# Editing a minibinder against a bacterial PqqD family protein

The starting design was a 72-residue minibinder modelled with one strand paired against its target, a bacterial PqqD family protein. The loop after that strand reached into the target's helices, while the binder's other strands lay against the target's sheet.

Target sequence: MTPTLNHRPVRATTVTTSMVGEEAVLLQPDHGQIKVLNDVGARVWQLADGTRTVRSIVAEICLEYEVEQERAEADTLAFIADLEAKSLLMLEPSAHPGEAASGDP

Starting design: MSEEEKLEELAKKENEELAKKVKEETGGEVMPDEYILFNLKGKEITRLVKVAYEKDGNFYIVVDGKYKEIKQ

Predicted complex (target, then binder):
Amino acid sequence: MTPTLNHRPVRATTVTTSMVGEEAVLLQPDHGQIKVLNDVGARVWQLADGTRTVRSIVAEICLEYEVEQERAEADTLAFIADLEAKSLLMLEPSAHPGEAASGDP
Amino acid sequence: MSEEEKLEELAKKENEELAKKVKEETGGEVMPDEYILFNLKGKEITRLVKVAYEKDGNFYIVVDGKYKEIKQ
Repeated sequence: MTPTLNHRPVRATTVTTSMVGEEAVLLQPDHGQIKVLNDVGARVWQLADGTRTVRSIVAEICLEYEVEQERAEADTLAFIADLEAKSLLMLEPSAHPGEAASGDP
Repeated sequence: MSEEEKLEELAKKENEELAKKVKEETGGEVMPDEYILFNLKGKEITRLVKVAYEKDGNFYIVVDGKYKEIKQ
């Protein structure tokens, strides 16, 4: 699937994450191997908790790394597409308006 | 030959040596790994030598000679 800025990436519940230094080690028991994300990738991975759009994740990356938005968008979209293709995360639509129905403070 | 390629190859070789040692010491099944980089061109890339293994249905990682169980 091709991610868009409006998708909300969410880590697959079958993937266990362990942080080692600034890197993330991802365990997929069904695949018989681990995946290792570098520091920037690990940060994107942690932000992919289903509560943020790709746009929001890109904004965070731009602030930290002082890169232009269009470059960060392209790189982040490509990285997320790779993770989705490897079944490490799923893409949910941004949702319809009003999904914050709880109304809690 | 780029400096990044030399460093990457050295880290891979060190990983392989650690994997052999871990298998000998623990009797566990060393798991293959795939490194997925998010490279915002021009950013420094740092790698830690690490090995993951499974034993008796539990998963572990070894970094700097220290063993850590991967849970939850």

Every structure and every verdict on binding here came from computation, not measurement. Each trial edited the baseline, the best design so far. Residues belong to the binder unless marked as the target's.

## The paired strand and adjoining loops

Trial 1 combined p.Glu34Tyr, p.Lys43Met and p.Phe59Tyr. Glu34 had paired with the target's backbone and formed a salt bridge with target Lys86, Lys43 had touched target Tyr65, and Phe59 had rested on target Leu27. Predicted binding was reduced, and the variant could not be placed reliably. Losing the salt bridge may have contributed, but no edit was isolated.

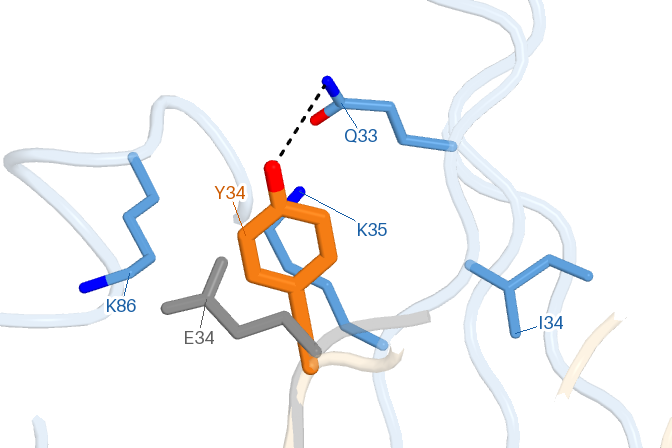
The p.Glu34Tyr edit with target Ile34, Lys35 and Lys86; close-ups show the old side chain gray, the new one orange and target residues blue. Throughout, dashed lines are the polar contacts of just the one model drawn; the text follows the consensus of the predictions, so the two can differ.

Trial 2 made p.Tyr35Met and p.Thr46His. Tyr35 had lain against target Val36, while Thr46 had only grazed target Glu23. Predicted binding was essentially unchanged, so the baseline stayed. Met35 kept the valine contact and His46 found no lasting partner, suggesting that neither offered anything new.

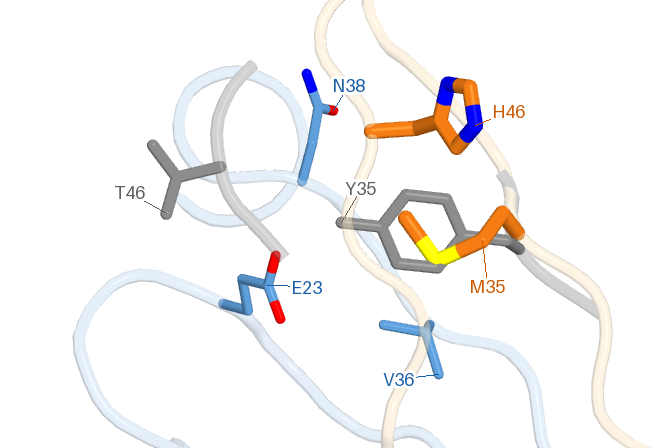
The p.Tyr35Met and p.Thr46His edits with target Glu23 and Val36.

Trial 3 introduced p.Ile36Arg and p.Lys68Tyr. Ile36 had nestled among target Leu37, Phe79 and Leu83, and Lys68 had hydrogen-bonded to target Ser18. The pair was predicted to impair binding. No trustworthy pose emerged, though a charged arginine would plausibly suit that oily patch poorly.

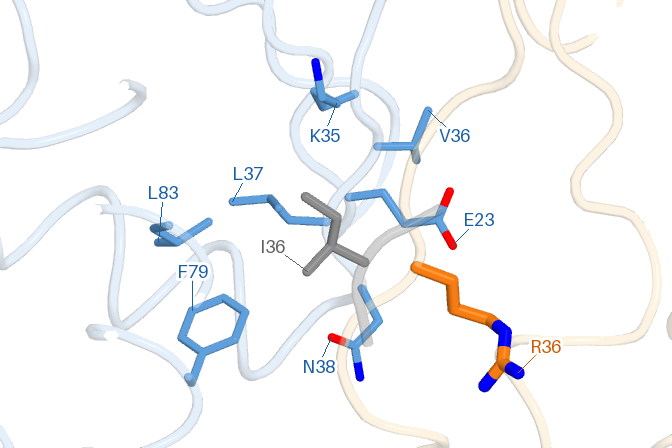
The p.Ile36Arg edit, overlaid on the earlier pose, with target Leu37, Phe79 and Leu83.

Trial 4 joined p.Phe38Lys, p.Phe59Thr and p.Val63Tyr. Phe38 had filled a helical pocket lined by target Val40, Val44, Thr76 and Phe79; Phe59 and Val63 had touched target Leu27 and Val20, respectively. Predicted binding was reduced, and the binder's position became uncertain. Removing two aromatic rings probably cost nonpolar packing, although the edits' effects could not be separated.

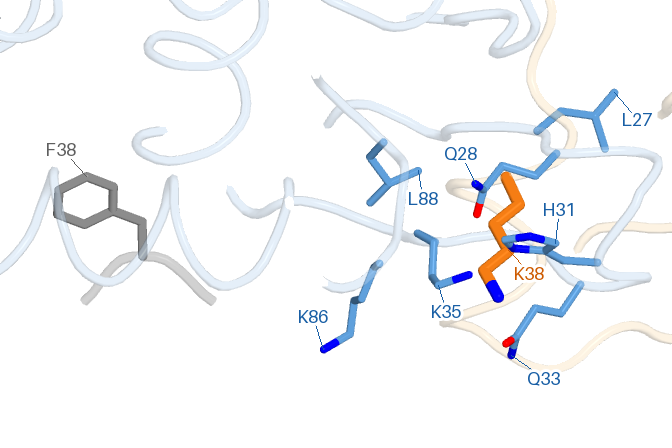
The p.Phe38Lys edit, overlaid on the earlier pose, with target Leu27, Gln33 and Lys35.

## The charged contacts

Trial 5 paired p.Lys50Val with p.Asn58Lys. Lys50 had formed a salt bridge with target Glu23 and leaned on target Val25 and Val36; Asn58 had no steady partner. Predicted binding was greatly improved, and this became the baseline. Val50 gave up the bridge but kept both valine contacts, while Lys58 stayed clear of the target. A compact nonpolar residue may have suited those valines better, though neither edit was tested alone.

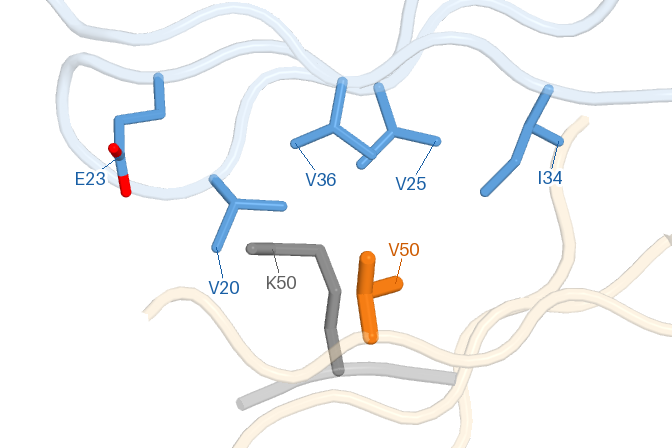
The p.Lys50Val edit with target Glu23, Val25 and Val36.

Trial 6 tested p.Glu34Asp, where glutamate had both packed against target Lys86 and bridged to its charge. The edit was predicted to impair binding. Asp34 retained the backbone pairing and salt bridge but lost the packing on that lysine, so side-chain length seemed to matter as well as charge.

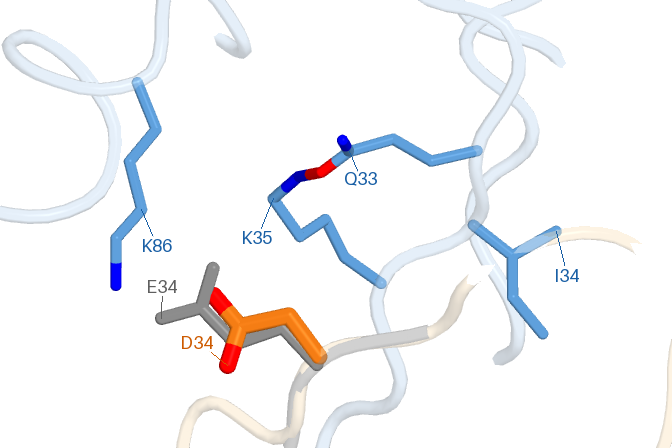
The p.Glu34Asp edit with target Lys35 and Lys86.

## The helical pocket and strand edge

Trial 7 comprised p.Phe38Trp, p.Lys68Met and p.Gln72Asn. Phe38 had occupied the pocket, Lys68 had brushed target Met19, and Gln72 had touched target Thr16. Predicted binding was sharply reduced. Trp38 reached target Ile61, Val67 and Ala72 but left target Gly41 and Val44, and Leu40 lost target Val40 and Tyr65. Met68 made no steady contact, while Asn72 hydrogen-bonded to target Thr16. The larger ring may have displaced the loop.

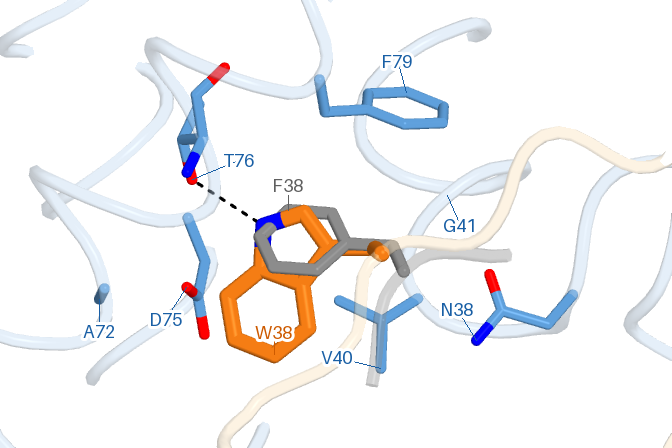
The p.Phe38Trp edit with target Val40, Gly41, Thr76 and Phe79.

In trial 8, p.Tyr35Phe removed the hydroxyl from the ring lying on target Val36. This was predicted to impair binding. Phe35 kept that contact, although Val50 lost target Val25. The contacts offered little explanation, especially as methionine, which also lacks a hydroxyl, had been tolerated in trial 2.

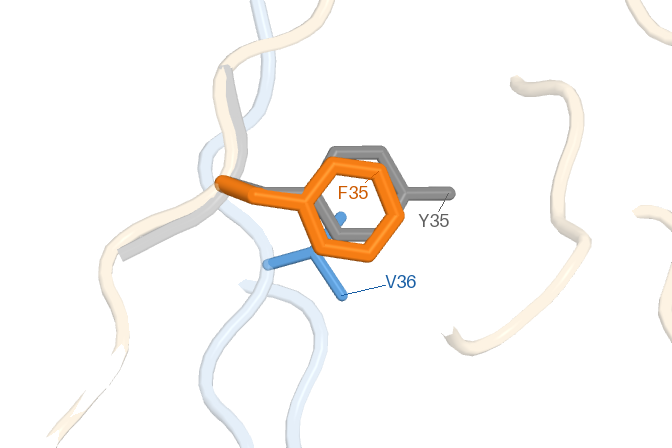
The p.Tyr35Phe edit with target Val36.

Trial 9 made p.Leu40Ile, where leucine had contacted target Val40, Tyr65 and Val67. Predicted binding was improved, and the edit was carried forward. Ile40 kept the same partners, Lys43 regained target Tyr65, and Phe38 lost target Gly41. Isoleucine's earlier branch point perhaps fitted this nonpolar rim more snugly.

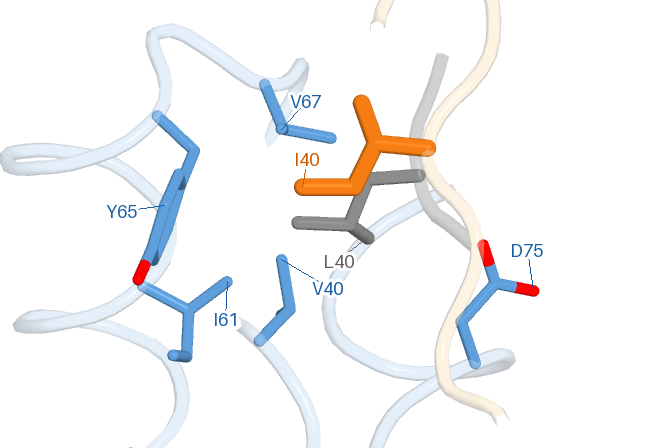
The p.Leu40Ile edit with target Val40, Tyr65 and Val67.

Trial 10 combined p.Asp33Pro, p.Tyr35Phe and p.Ile36Val. Asp33 had touched target Ile34, Tyr35 target Val36, and Ile36 the patch around target Phe79. Together they were predicted to impair binding. Pro33 and Phe35 kept their partners, but Val36 fell short of target Phe79 and Leu83, and Glu34's salt bridge moved from target Lys86 to target Lys35. Phe35, already unfavorable alone, was a plausible contributor.

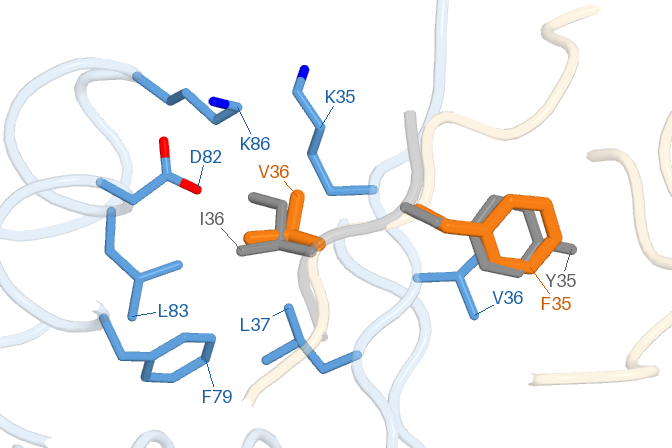
The p.Ile36Val and p.Tyr35Phe edits with target Val36, Phe79 and Leu83.

Trial 11 brought together p.Glu34Asp and p.Tyr35Phe, at residues that had engaged target Lys86 and Val36, respectively. A large reduction in predicted binding followed. Backbone pairing and the valine contact survived, but Asp34 lost target Lys86 entirely. The penalties seen separately appeared to accumulate.

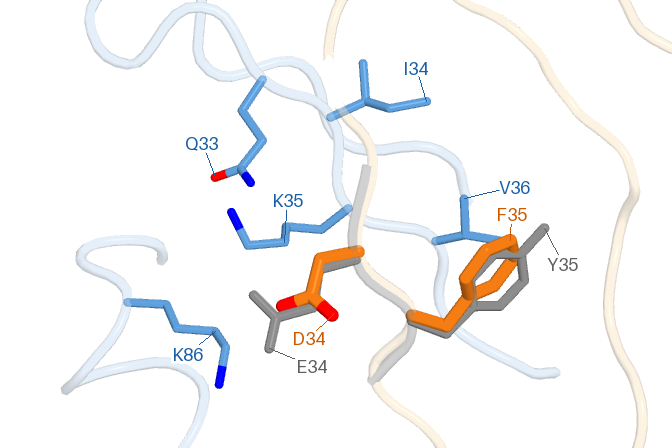
The p.Glu34Asp and p.Tyr35Phe edits with target Lys35, Val36 and Lys86.

## The sheet face and pocket loop

Trial 12 made p.Ala52Tyr, where alanine had sat against target Ile34. The edit was predicted to impair binding severely. Tyr52 touched target Leu27, Gln33 and Ile34, and Met31 lost those very partners. The bulky ring apparently crowded out its neighbor.

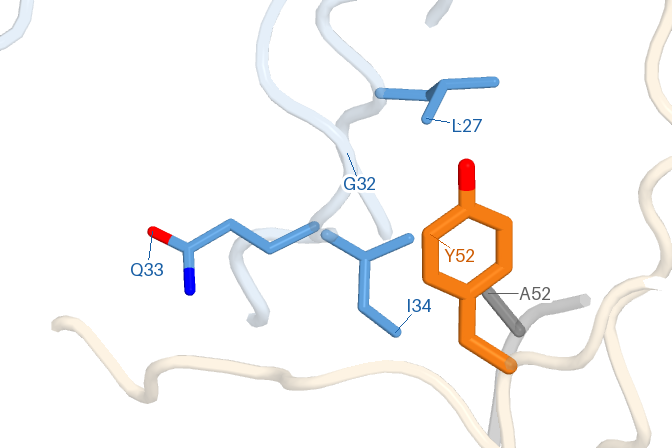
The p.Ala52Tyr edit with target Leu27, Gln33 and Ile34.

Trial 13 grouped p.Asp33Pro, p.Ile36Val and p.Leu37Asp. Asp33 had touched target Ile34, Ile36 the nonpolar patch, and Leu37 target Asn38. Predicted binding was improved, giving a new baseline. Pro33 and Asp37 kept those partners, Val36 again lost target Phe79 and Leu83, and Glu34 bridged to target Lys35. Compared with trial 10, this variant retained Tyr35 and added Asp37, so either difference or both could explain the reversal. Aspartate may have suited the polar asparagine better than leucine did.

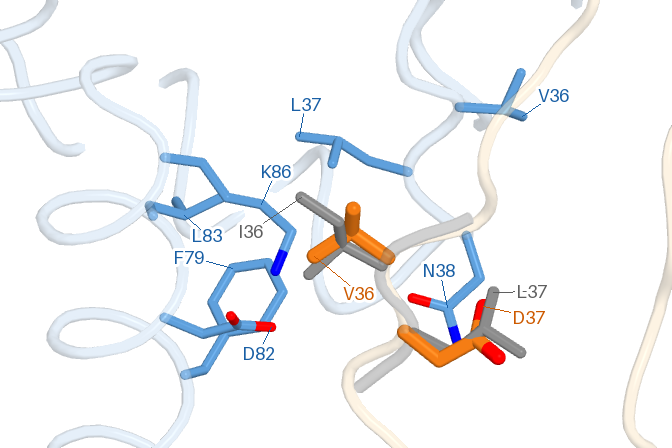
The p.Ile36Val and p.Leu37Asp edits with target Leu37, Asn38 and Phe79.

Trial 14 made p.Phe38Asp and p.Lys43His. Phe38 had filled the pocket, and Lys43 now bridged to target Asp39 and touched target Val40. Predicted binding was reduced. Asp38 contacted only target Asn38 and Phe79, His43 had no stable partner, and Ile40 shifted toward target Asp75 and Thr76. A small acid was probably a poor filling for a largely nonpolar pocket.

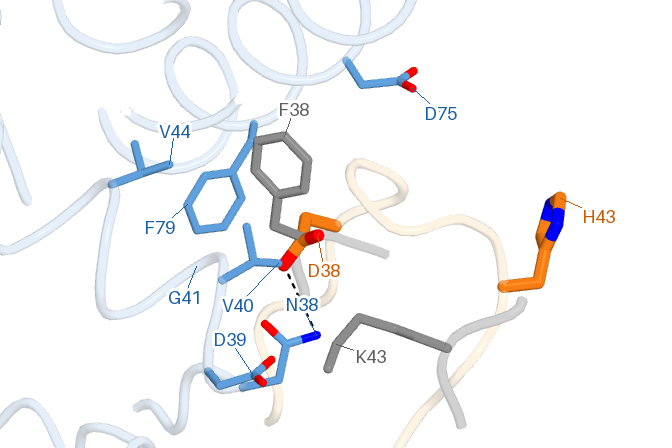
The p.Phe38Asp and p.Lys43His edits with target Asn38, Asp39, Val40 and Phe79.

Trial 15 tested p.Asp37Tyr, where aspartate had lain against target Asn38. The swap was predicted to impair binding. Tyr37 added contacts with target Val36 and Leu37, but Lys43 lost its salt bridge and Glu44 approached the like-charged target Asp39. The ring may have disturbed the surrounding loop.

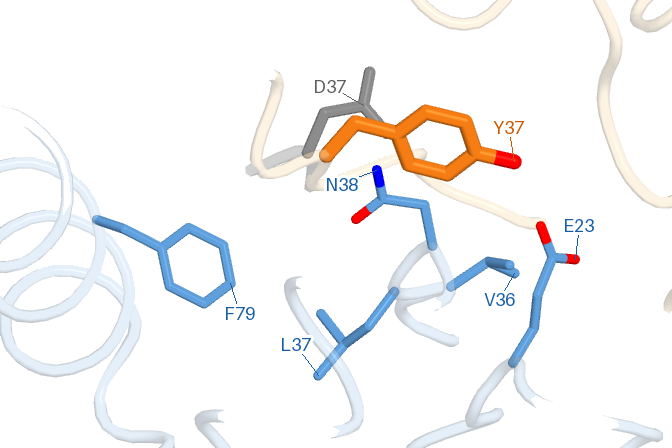
The p.Asp37Tyr edit with target Val36, Leu37 and Asn38.

Trial 16 made p.Phe59Trp, enlarging the ring that had rested on target Leu27. Predicted binding was reduced. Trp59 kept that contact and added target Pro29, so the contacts did not explain the decline.

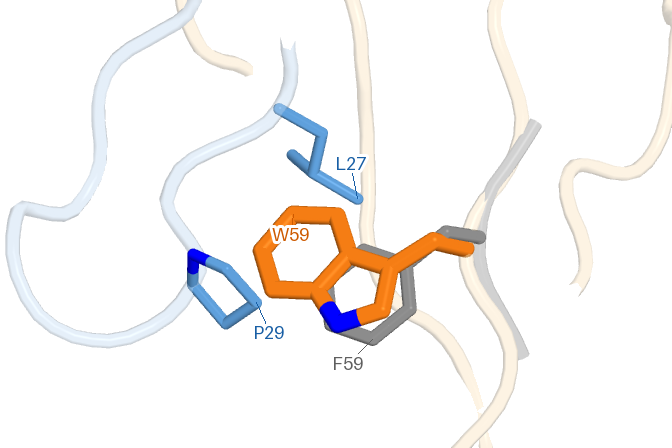
The p.Phe59Trp edit with target Leu27 and Pro29.

## The interface as a whole

The best design came from trial 13 and carried p.Asp33Pro, p.Ile36Val, p.Leu37Asp, p.Leu40Ile, p.Lys50Val and p.Asn58Lys. Its interface was modelled with confidence, and its predicted binding was greatly improved over the start.

Final design: MSEEEKLEELAKKENEELAKKVKEETGGEVMPPEYVDFNIKGKEITRLVVVAYEKDGKFYIVVDGKYKEIKQ

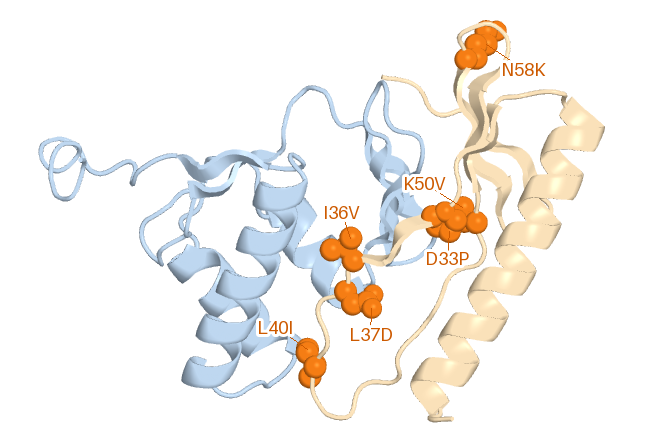
The final complex, target pale blue and binder pale orange, with side chains that differ from the start as orange spheres.

The predictions favored backbone pairing of binder positions 32, 34 and 36 with target Ile34 and Val36. Along that strand they preferred glutamate to aspartate at 34, tyrosine to phenylalanine at 35, and a branched nonpolar residue at 36. The helical pocket was best served by Phe38, with Ile40 on its rim and the small, polar Asp37 beside target Asn38. Against the sheet, the favored set was Val50, a small Ala52 leaving room for Met31, and Phe59 on target Leu27, although Pro33, Val36, Asp37, Val50 and Lys58 were only ever introduced in combinations.

The predictions argued against bulkier rings at 37, 52 and 59 and, less directly, against charge at 36 or 38 and tryptophan at 38. Reaching more target residues did not by itself improve predicted binding, particularly when neighboring residues lost their own contacts.